The target is a BLUF domain-containing protein from Phreatobacter.

Target sequence: MDRTTDTRDPRMSDTTDLMRLTYFSRHDLPCDADGFNPAFTAIEQVAVPRNGDIGVTGFLICARAWFAQVIEGPAASIEQLYAEIEGDPRHHSLQVVEHIAAERRLFPDWHMAIGHASPQAGMVFATLDFSEVEAPHGRQPRDFHDLATDLAALKRLTD

Starting binder sequence: SLTKAELEAILKEVHSDWERVQNEYHEAAKALGKDSPKAQRLFREGKALIGQIKRTQEAIANA

Here is the predicted structure of the unmutated complex.
Amino acid sequence: MDRTTDTRDPRMSDTTDLMRLTYFSRHDLPCDADGFNPAFTAIEQVAVPRNGDIGVTGFLICARAWFAQVIEGPAASIEQLYAEIEGDPRHHSLQVVEHIAAERRLFPDWHMAIGHASPQAGMVFATLDFSEVEAPHGRQPRDFHDLATDLAALKRLTD
Amino acid sequence: SLTKAELEAILKEVHSDWERVQNEYHEAAKALGKDSPKAQRLFREGKALIGQIKRTQEAIANA
């Protein structure tokens, strides 16, 4: 490997073209006994074609009183999408956990998928020390990646 | 090396184990507390099974 003759970094490079943004927020949508609200499906239905149009992939965690989302894509797409997310009245009190260049997508197979706090997901939340109700203040980006990828793994089992 | 079909069979078994452990953990945590020895053992077992599910799914995707 020899970087001395290359441009400043065309190959580290391609990591600067892929951005990852992770945020969490609070919501006030009532959840049923299975931790579900039909609005979660409605969010997914809008997000899938939208994200496909702008080259975005990601996963939305729908806890009982908070959301967290990992989105990945071109920088302009992420900025555009976050502005729309920030203005969405279905949640509030958003906090950005990370907004960085990424080397690869965590969710390359999904323009958007959701995982909610079902009884079957309870152990996943517990093993990562996430409350299903209390917003996850002070948690590191890797914690959200682990929660999202664990929930994604469970979702793949049913598909 | 394992075939895709063999990996899918393994995934089915791990999924079944995970469902059992998840249910037993929920019951143990409710009845005995999440800090009880039984709940903690099930907790560790469940965490390991989730990791195995993820690795097996990745292997299937690359098969």

All structures and outcomes below are computed predictions, and none has been tested by experiment.

## Mutant 1: I50Y

With I50Y, in the binder's second helix, predicted affinity decreases sharply from that of the starting design, our first incumbent. The original isoleucine rests against the target's V124 and D150. Tyrosine replaces a branched aliphatic group with a ring and a hydroxyl, but the mutant cannot be placed reliably on the target, so there are no new contacts to explain the loss.

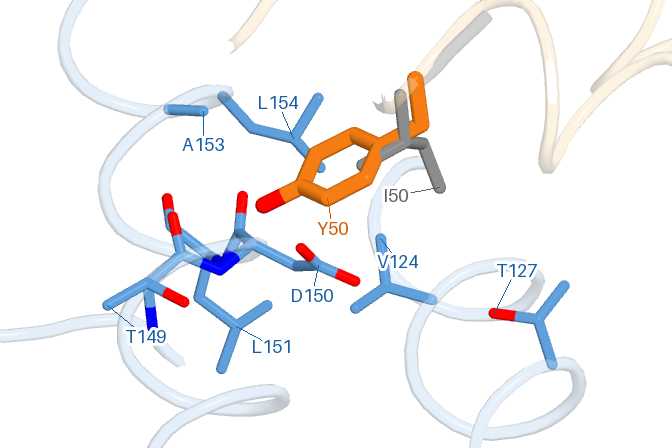
I50Y overlaid on the earlier design's pose near target V124, D150 and L154, with the old side chain gray, the new one orange and target residues blue. Dashes in these pictures mark polar contacts in a single prediction; the text follows the consensus of the predictions, so the two can differ.

## Mutant 2: H15F

H15F, in the first helix, is predicted to weaken binding. Histidine and phenylalanine both lie against the target's L157. A nonpolar ring might seem the better partner for leucine, yet it gains no new contact. Histidine's polar nitrogens may suit this spot better.

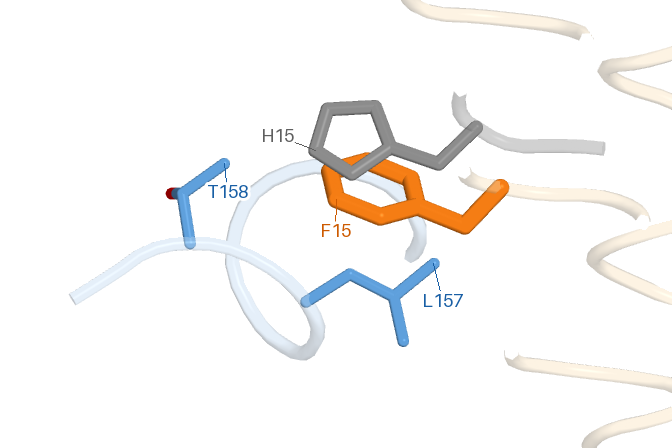
H15F beside target L157 and T158.

## Mutant 3: W18F+G46S

W18F+G46S leaves predicted affinity about the same. In the first helix, F18 keeps tryptophan's contact with target L154 and also meets M123. In the second, S46 settles against M123, which glycine only grazes, and the binder's F43 reaches it too. Additional contacts need not bring a net gain, and neither substitution is kept.

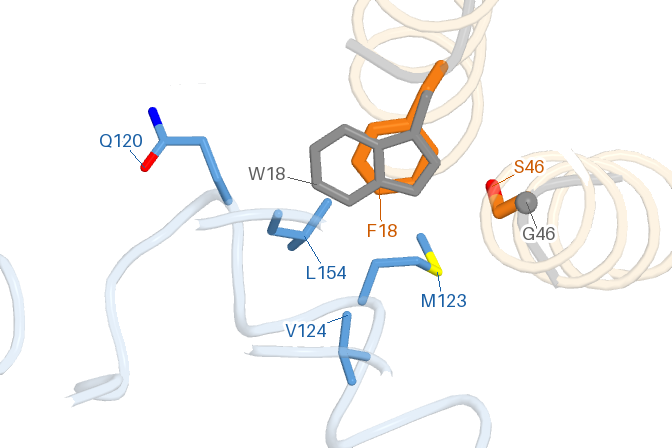
W18F+G46S with target Q120, M123, V124 and L154.

## Mutant 4: V21P+I50V

The modelled interface deteriorates badly with V21P+I50V, and no dependable binding arrangement emerges. The binder's V21 only brushes target M123, but it lies within the first helix, where proline would remove a backbone hydrogen bond and could cause a kink. Valine at 50 shortens the side chain facing target V124 and D150. Either could be responsible.

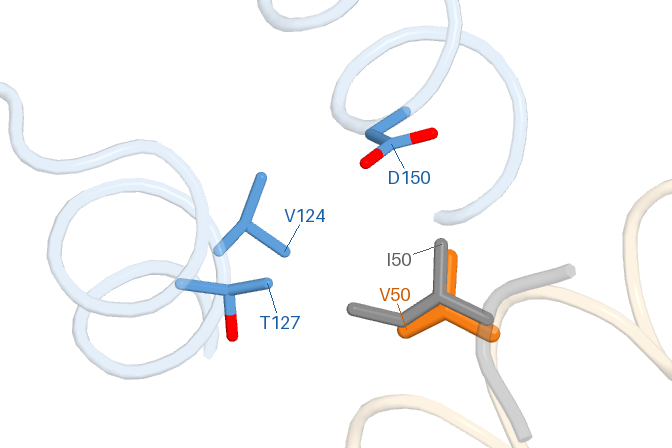
I50V near target V124, T127 and D150.

## Mutant 5: K47H+Q57W

K47H+Q57W, both in the second helix, is predicted to weaken binding greatly. H47 touches target T127, as lysine does. W57 retains glutamine's hydrogen bond to the backbone of target A153 and its contacts with A153 and R156, while adding L157. The contacts give no clear cause, although the pair does remove a positive charge and introduce a bulky ring.

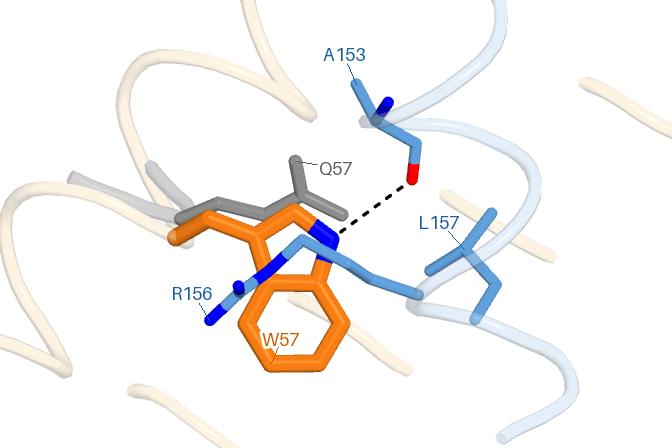
Q57W with target A153, R156 and L157.

## Mutant 6: Q22A

Predicted affinity increases with Q22A, which becomes the incumbent. In the first helix, Q22 hydrogen-bonds to the backbone of target Q120 and leans on Q120 and M123. Alanine keeps only the nonbonded contact with Q120. Elsewhere, the binder's Y25 gains target A126, while its K54 lets go of T149.

Why might giving up a hydrogen bond help? Glutamine must shed water and lose flexibility to make it. Alanine avoids those costs, favors a helix and may let the surfaces fit more comfortably.

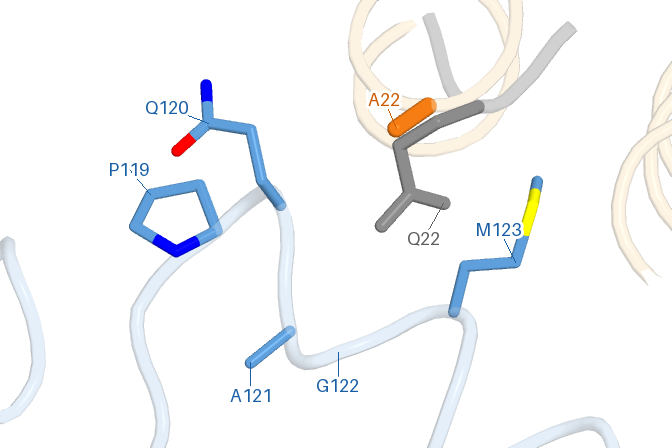
Q22A beside target P119, Q120 and M123.

## Mutant 7: A22Y

A22Y brings a large decrease in predicted affinity. Where alanine touches only target Q120, tyrosine spreads over P119, Q120 and M123 and hydrogen-bonds to the P119 backbone. The binder's K54 regains T149, but its V21 loses M123. Taken with Q22A, this suggests that a long side chain at 22 interferes with the fit, even when it makes a hydrogen bond.

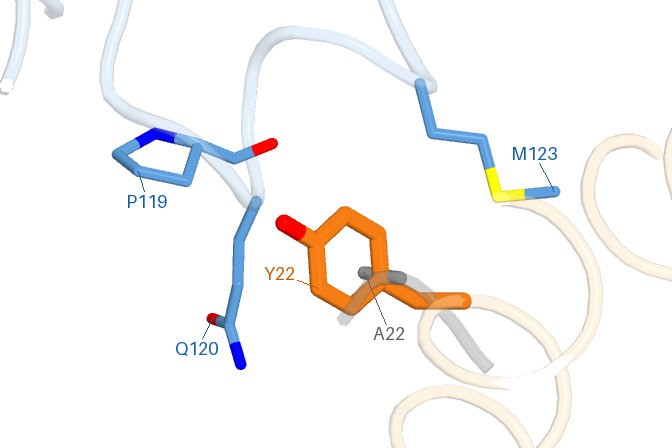
A22Y against target P119, Q120 and M123.

## Mutant 8: E19Q

The modelled interface is essentially unchanged by E19Q. This first-helix glutamate has no consistent partner on the target, whereas the neutral glutamine touches Q120. Neither the charge nor the added contact appears to matter much, and the incumbent keeps E19.

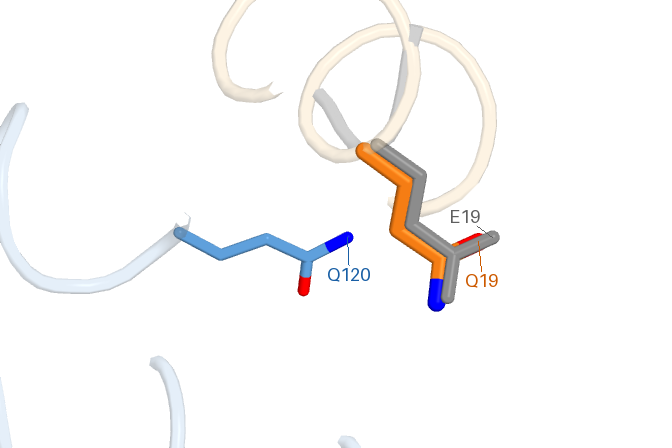
E19Q next to target Q120.

## Mutant 9: K47L

With K47L, predicted affinity decreases. Both side chains meet target T127 from the second helix, so the contacts do not account for the difference. Lysine offers a hydrocarbon stem with a charged tip that can stay in water, which may suit a small polar neighbor better than branched, nonpolar leucine does.

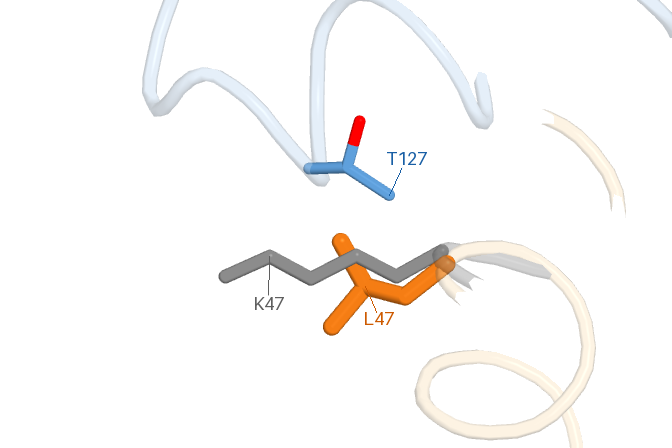
K47L next to target T127.

## Mutant 10: L11A+Y25F+K54Q

L11A+Y25F+K54Q is predicted to weaken binding severely, leaving the binder's position uncertain. In the incumbent, L11 contacts target L157, Y25 covers M123 and A126, and K54 touches A153 and forms a salt bridge with D150. The mutant trims a hydrophobic side chain, removes a hydroxyl and neutralizes the lysine. Losing the leucine contact or the salt bridge is a plausible cause, but the effects cannot be separated.

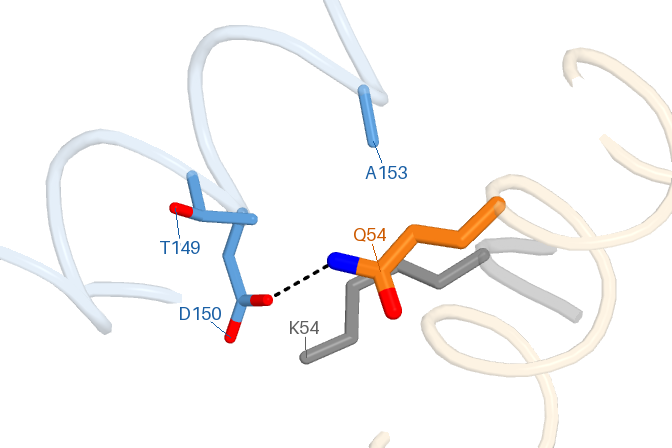
K54Q near target T149, D150 and A153.

## Mutant 11: H15W

The modelled interface deteriorates with H15W. Tryptophan preserves histidine's contact with target L157 and extends to T158. Both larger, more hydrophobic rings tried at binder position 15 have now fared worse, suggesting that compact, polar histidine is a better match for this end of the target helix.

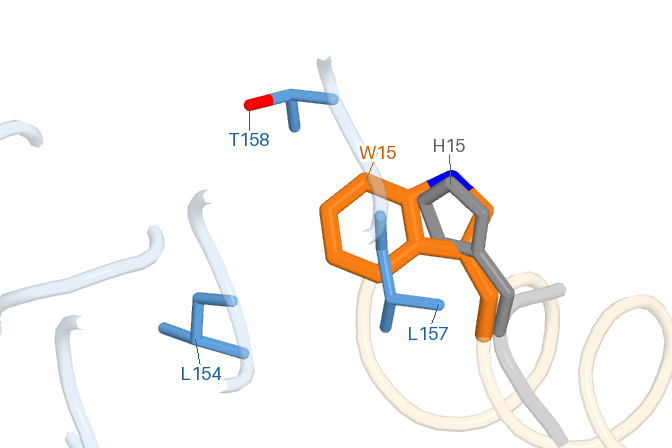
H15W with target L154, L157 and T158.

## Mutant 12: G46Q+I53L

Predicted affinity decreases for G46Q+I53L, both in the second helix. Q46 hydrogen-bonds to target T127, where glycine merely skims M123, and L53 keeps isoleucine's contact with L157.

The binder also shifts. Its E19 and K54 gain hydrogen bonds to target Q120 and T149, and its K34 forms a salt bridge with D129. Meanwhile, its V21 and Y25 leave M123, and A22 leaves Q120. The new polar links apparently fail to repay the lost packing along the first helix.

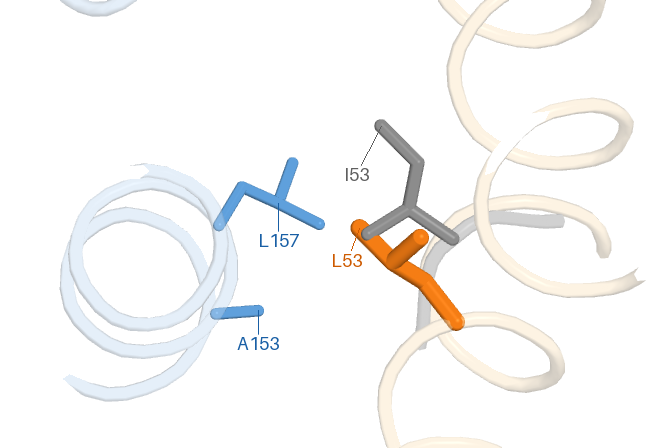
I53L beside target A153 and L157.

## Mutant 13: Q57R

Q57R is predicted to weaken binding substantially. Arginine maintains the contact and backbone hydrogen bond with target A153 but loses glutamine's contact with R156. The binder's H15 gains a hydrogen bond to the L154 backbone, while its V21 loses M123. Repulsion between the new arginine and the target's positively charged R156 is a reasonable explanation.

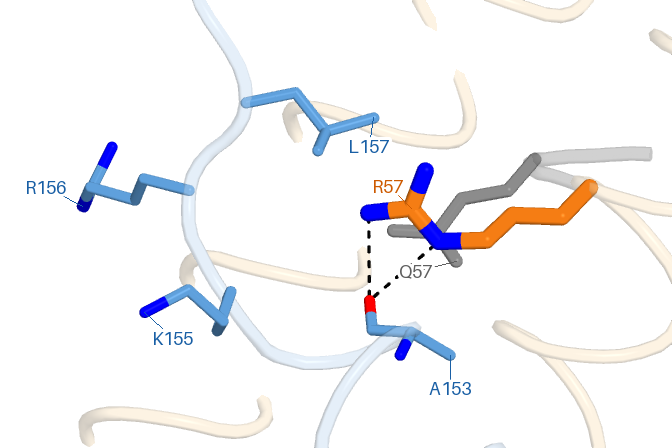
Q57R near target A153, K155, R156 and L157.

## Mutant 14: W18F+Y25F

The modelled interface improves with W18F+Y25F, and both first-helix substitutions enter the incumbent. W18 contacts target M123, V124 and L154, whereas F18 exchanges V124 for Q120. F25 covers M123 and A126 just as tyrosine does. The binder's V21 loses M123, and its I50 loses D150 and L154.

Phenylalanine has no polar group to strip of water, which may suit this largely hydrophobic patch. Each substitution has appeared before in a combination that brought no gain, and neither can be credited alone here.

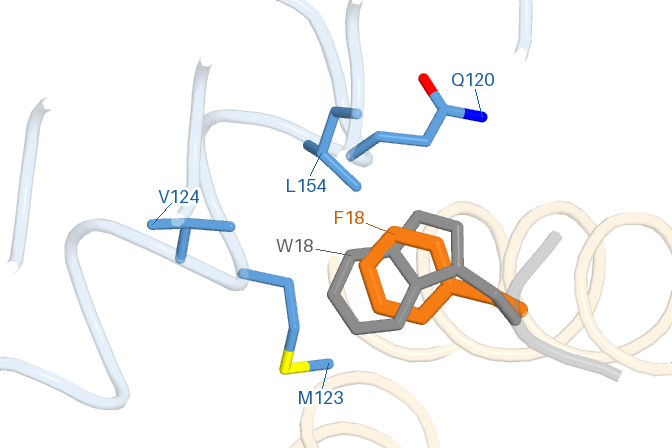
W18F among target Q120, M123, V124 and L154.

## Mutant 15: F18N+Q57E

Predicted affinity decreases steeply with F18N+Q57E, and the complex has no trustworthy arrangement. Small, polar asparagine replaces the ring that spans target Q120, M123 and L154, probably leaving hydrophobic surface poorly covered. Glutamate puts a negative charge where Q57 hydrogen-bonds to the A153 backbone, and it normally cannot donate such a bond. Both changes may contribute.

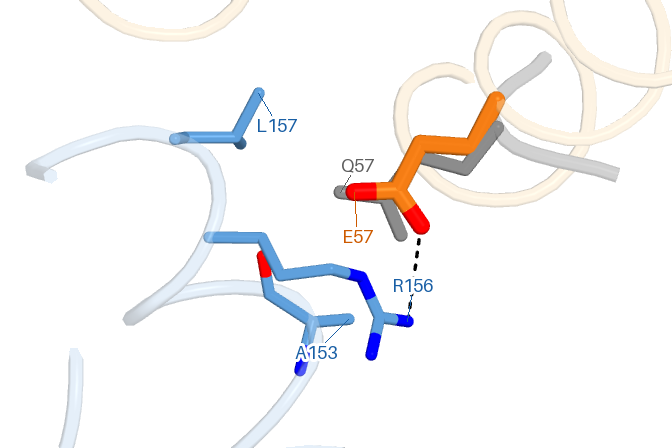
Q57E near target A153, R156 and L157.

## Mutant 16: N23D+I50W+Q57L

N23D+I50W+Q57L is predicted to strengthen binding and becomes the incumbent. Where I50 touches target M123 and V124, W50 lies across V124, D150 and L154 and hydrogen-bonds to D150. D23, in the first helix, stays marginal, like the asparagine before it. L57 gives up the A153 hydrogen bond and only brushes A153 and L157. The binder's H15 gains a hydrogen bond to Q120, its F43 gains M123, and its F18 loses L154.

W50 is a plausible contributor, since its ring can cover nonpolar residues while its NH serves the aspartate, but no mutant isolates it. The earlier tyrosine has a different shape and donor position and was tried in a different background, so its result does not rule out every aromatic residue.

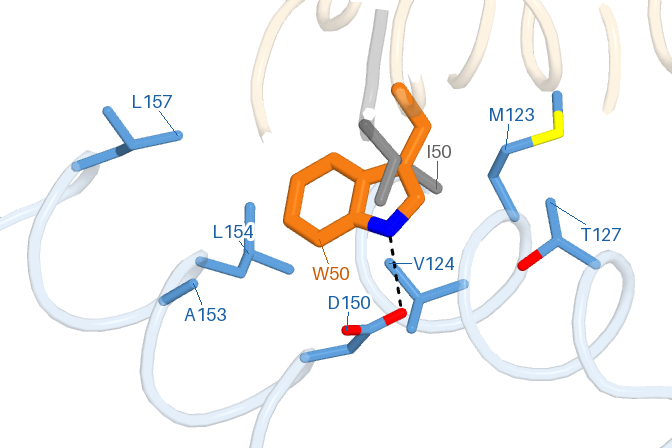
I50W with target M123, V124, D150 and L154.

## Mutant 17: E19N+A22G

With E19N+A22G, the modelled interface deteriorates. N19 keeps the contact that E19 now makes with target Q120 and adds a hydrogen bond involving the backbone. G22 loses alanine's firm contact with Q120. The binder's D23 gains a hydrogen bond to Q120, while its H15 loses one. Glycine and asparagine both favor helices less than the residues they replace, so a less stable first helix may add to the loss of the methyl contact.

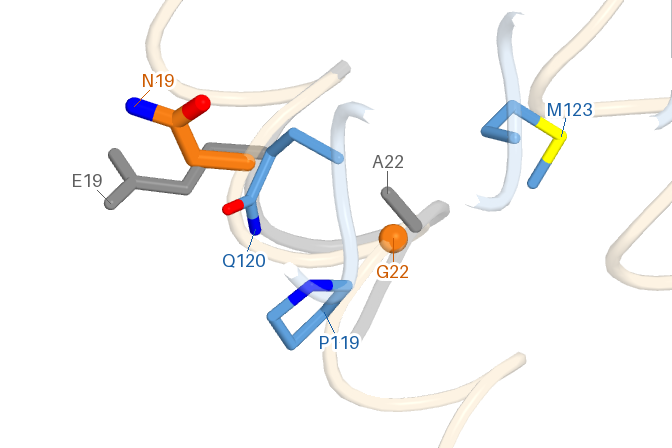
E19N+A22G beside target P119, Q120 and M123.

## What the target wants

The best design overall is mutant 16, carrying W18F+Q22A+N23D+Y25F+I50W+Q57L. Its modelled complex is well defined, and its predicted affinity is much higher than that of the starting binder.

Final binder sequence: SLTKAELEAILKEVHSDFERVADEFHEAAKALGKDSPKAQRLFREGKALWGQIKRTLEAIANA

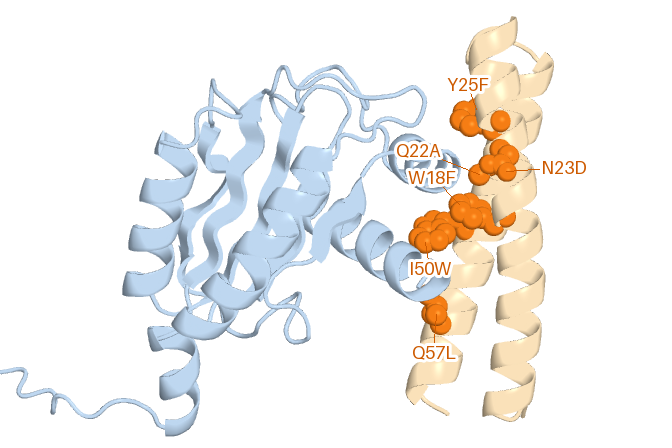
The whole final complex, with the target pale blue, the binder pale orange and side chains that differ from the start as orange spheres.

The predictions favor nonpolar coverage of two helical stretches of the target. On the first, binder F18, F25 and F43 gather around M123, with F25 and F43 also reaching A126. On the second, binder L11, H15 and I53 meet L157. W50 connects the stretches through target V124 and L154, and the target's D150 receives both its hydrogen bond and a salt bridge from binder K54. Several of these preferences rest on combined substitutions, and F43 was never varied.

Around this core, the predictions favor alanine at binder position 22 against target Q120, histidine at 15, and lysine over leucine at 47 beside T127. Position 19 accepts glutamate or glutamine. Position 57 can do without its hydrogen bond in the final combination, but arginine there is disfavored.

The modelled results argue against long side chains at 22, larger rings at 15 and, less certainly, a small polar residue at 18 or proline and glycine substitutions within the first helix. They also caution against adding hydrogen bonds at the cost of packing around the target's M123.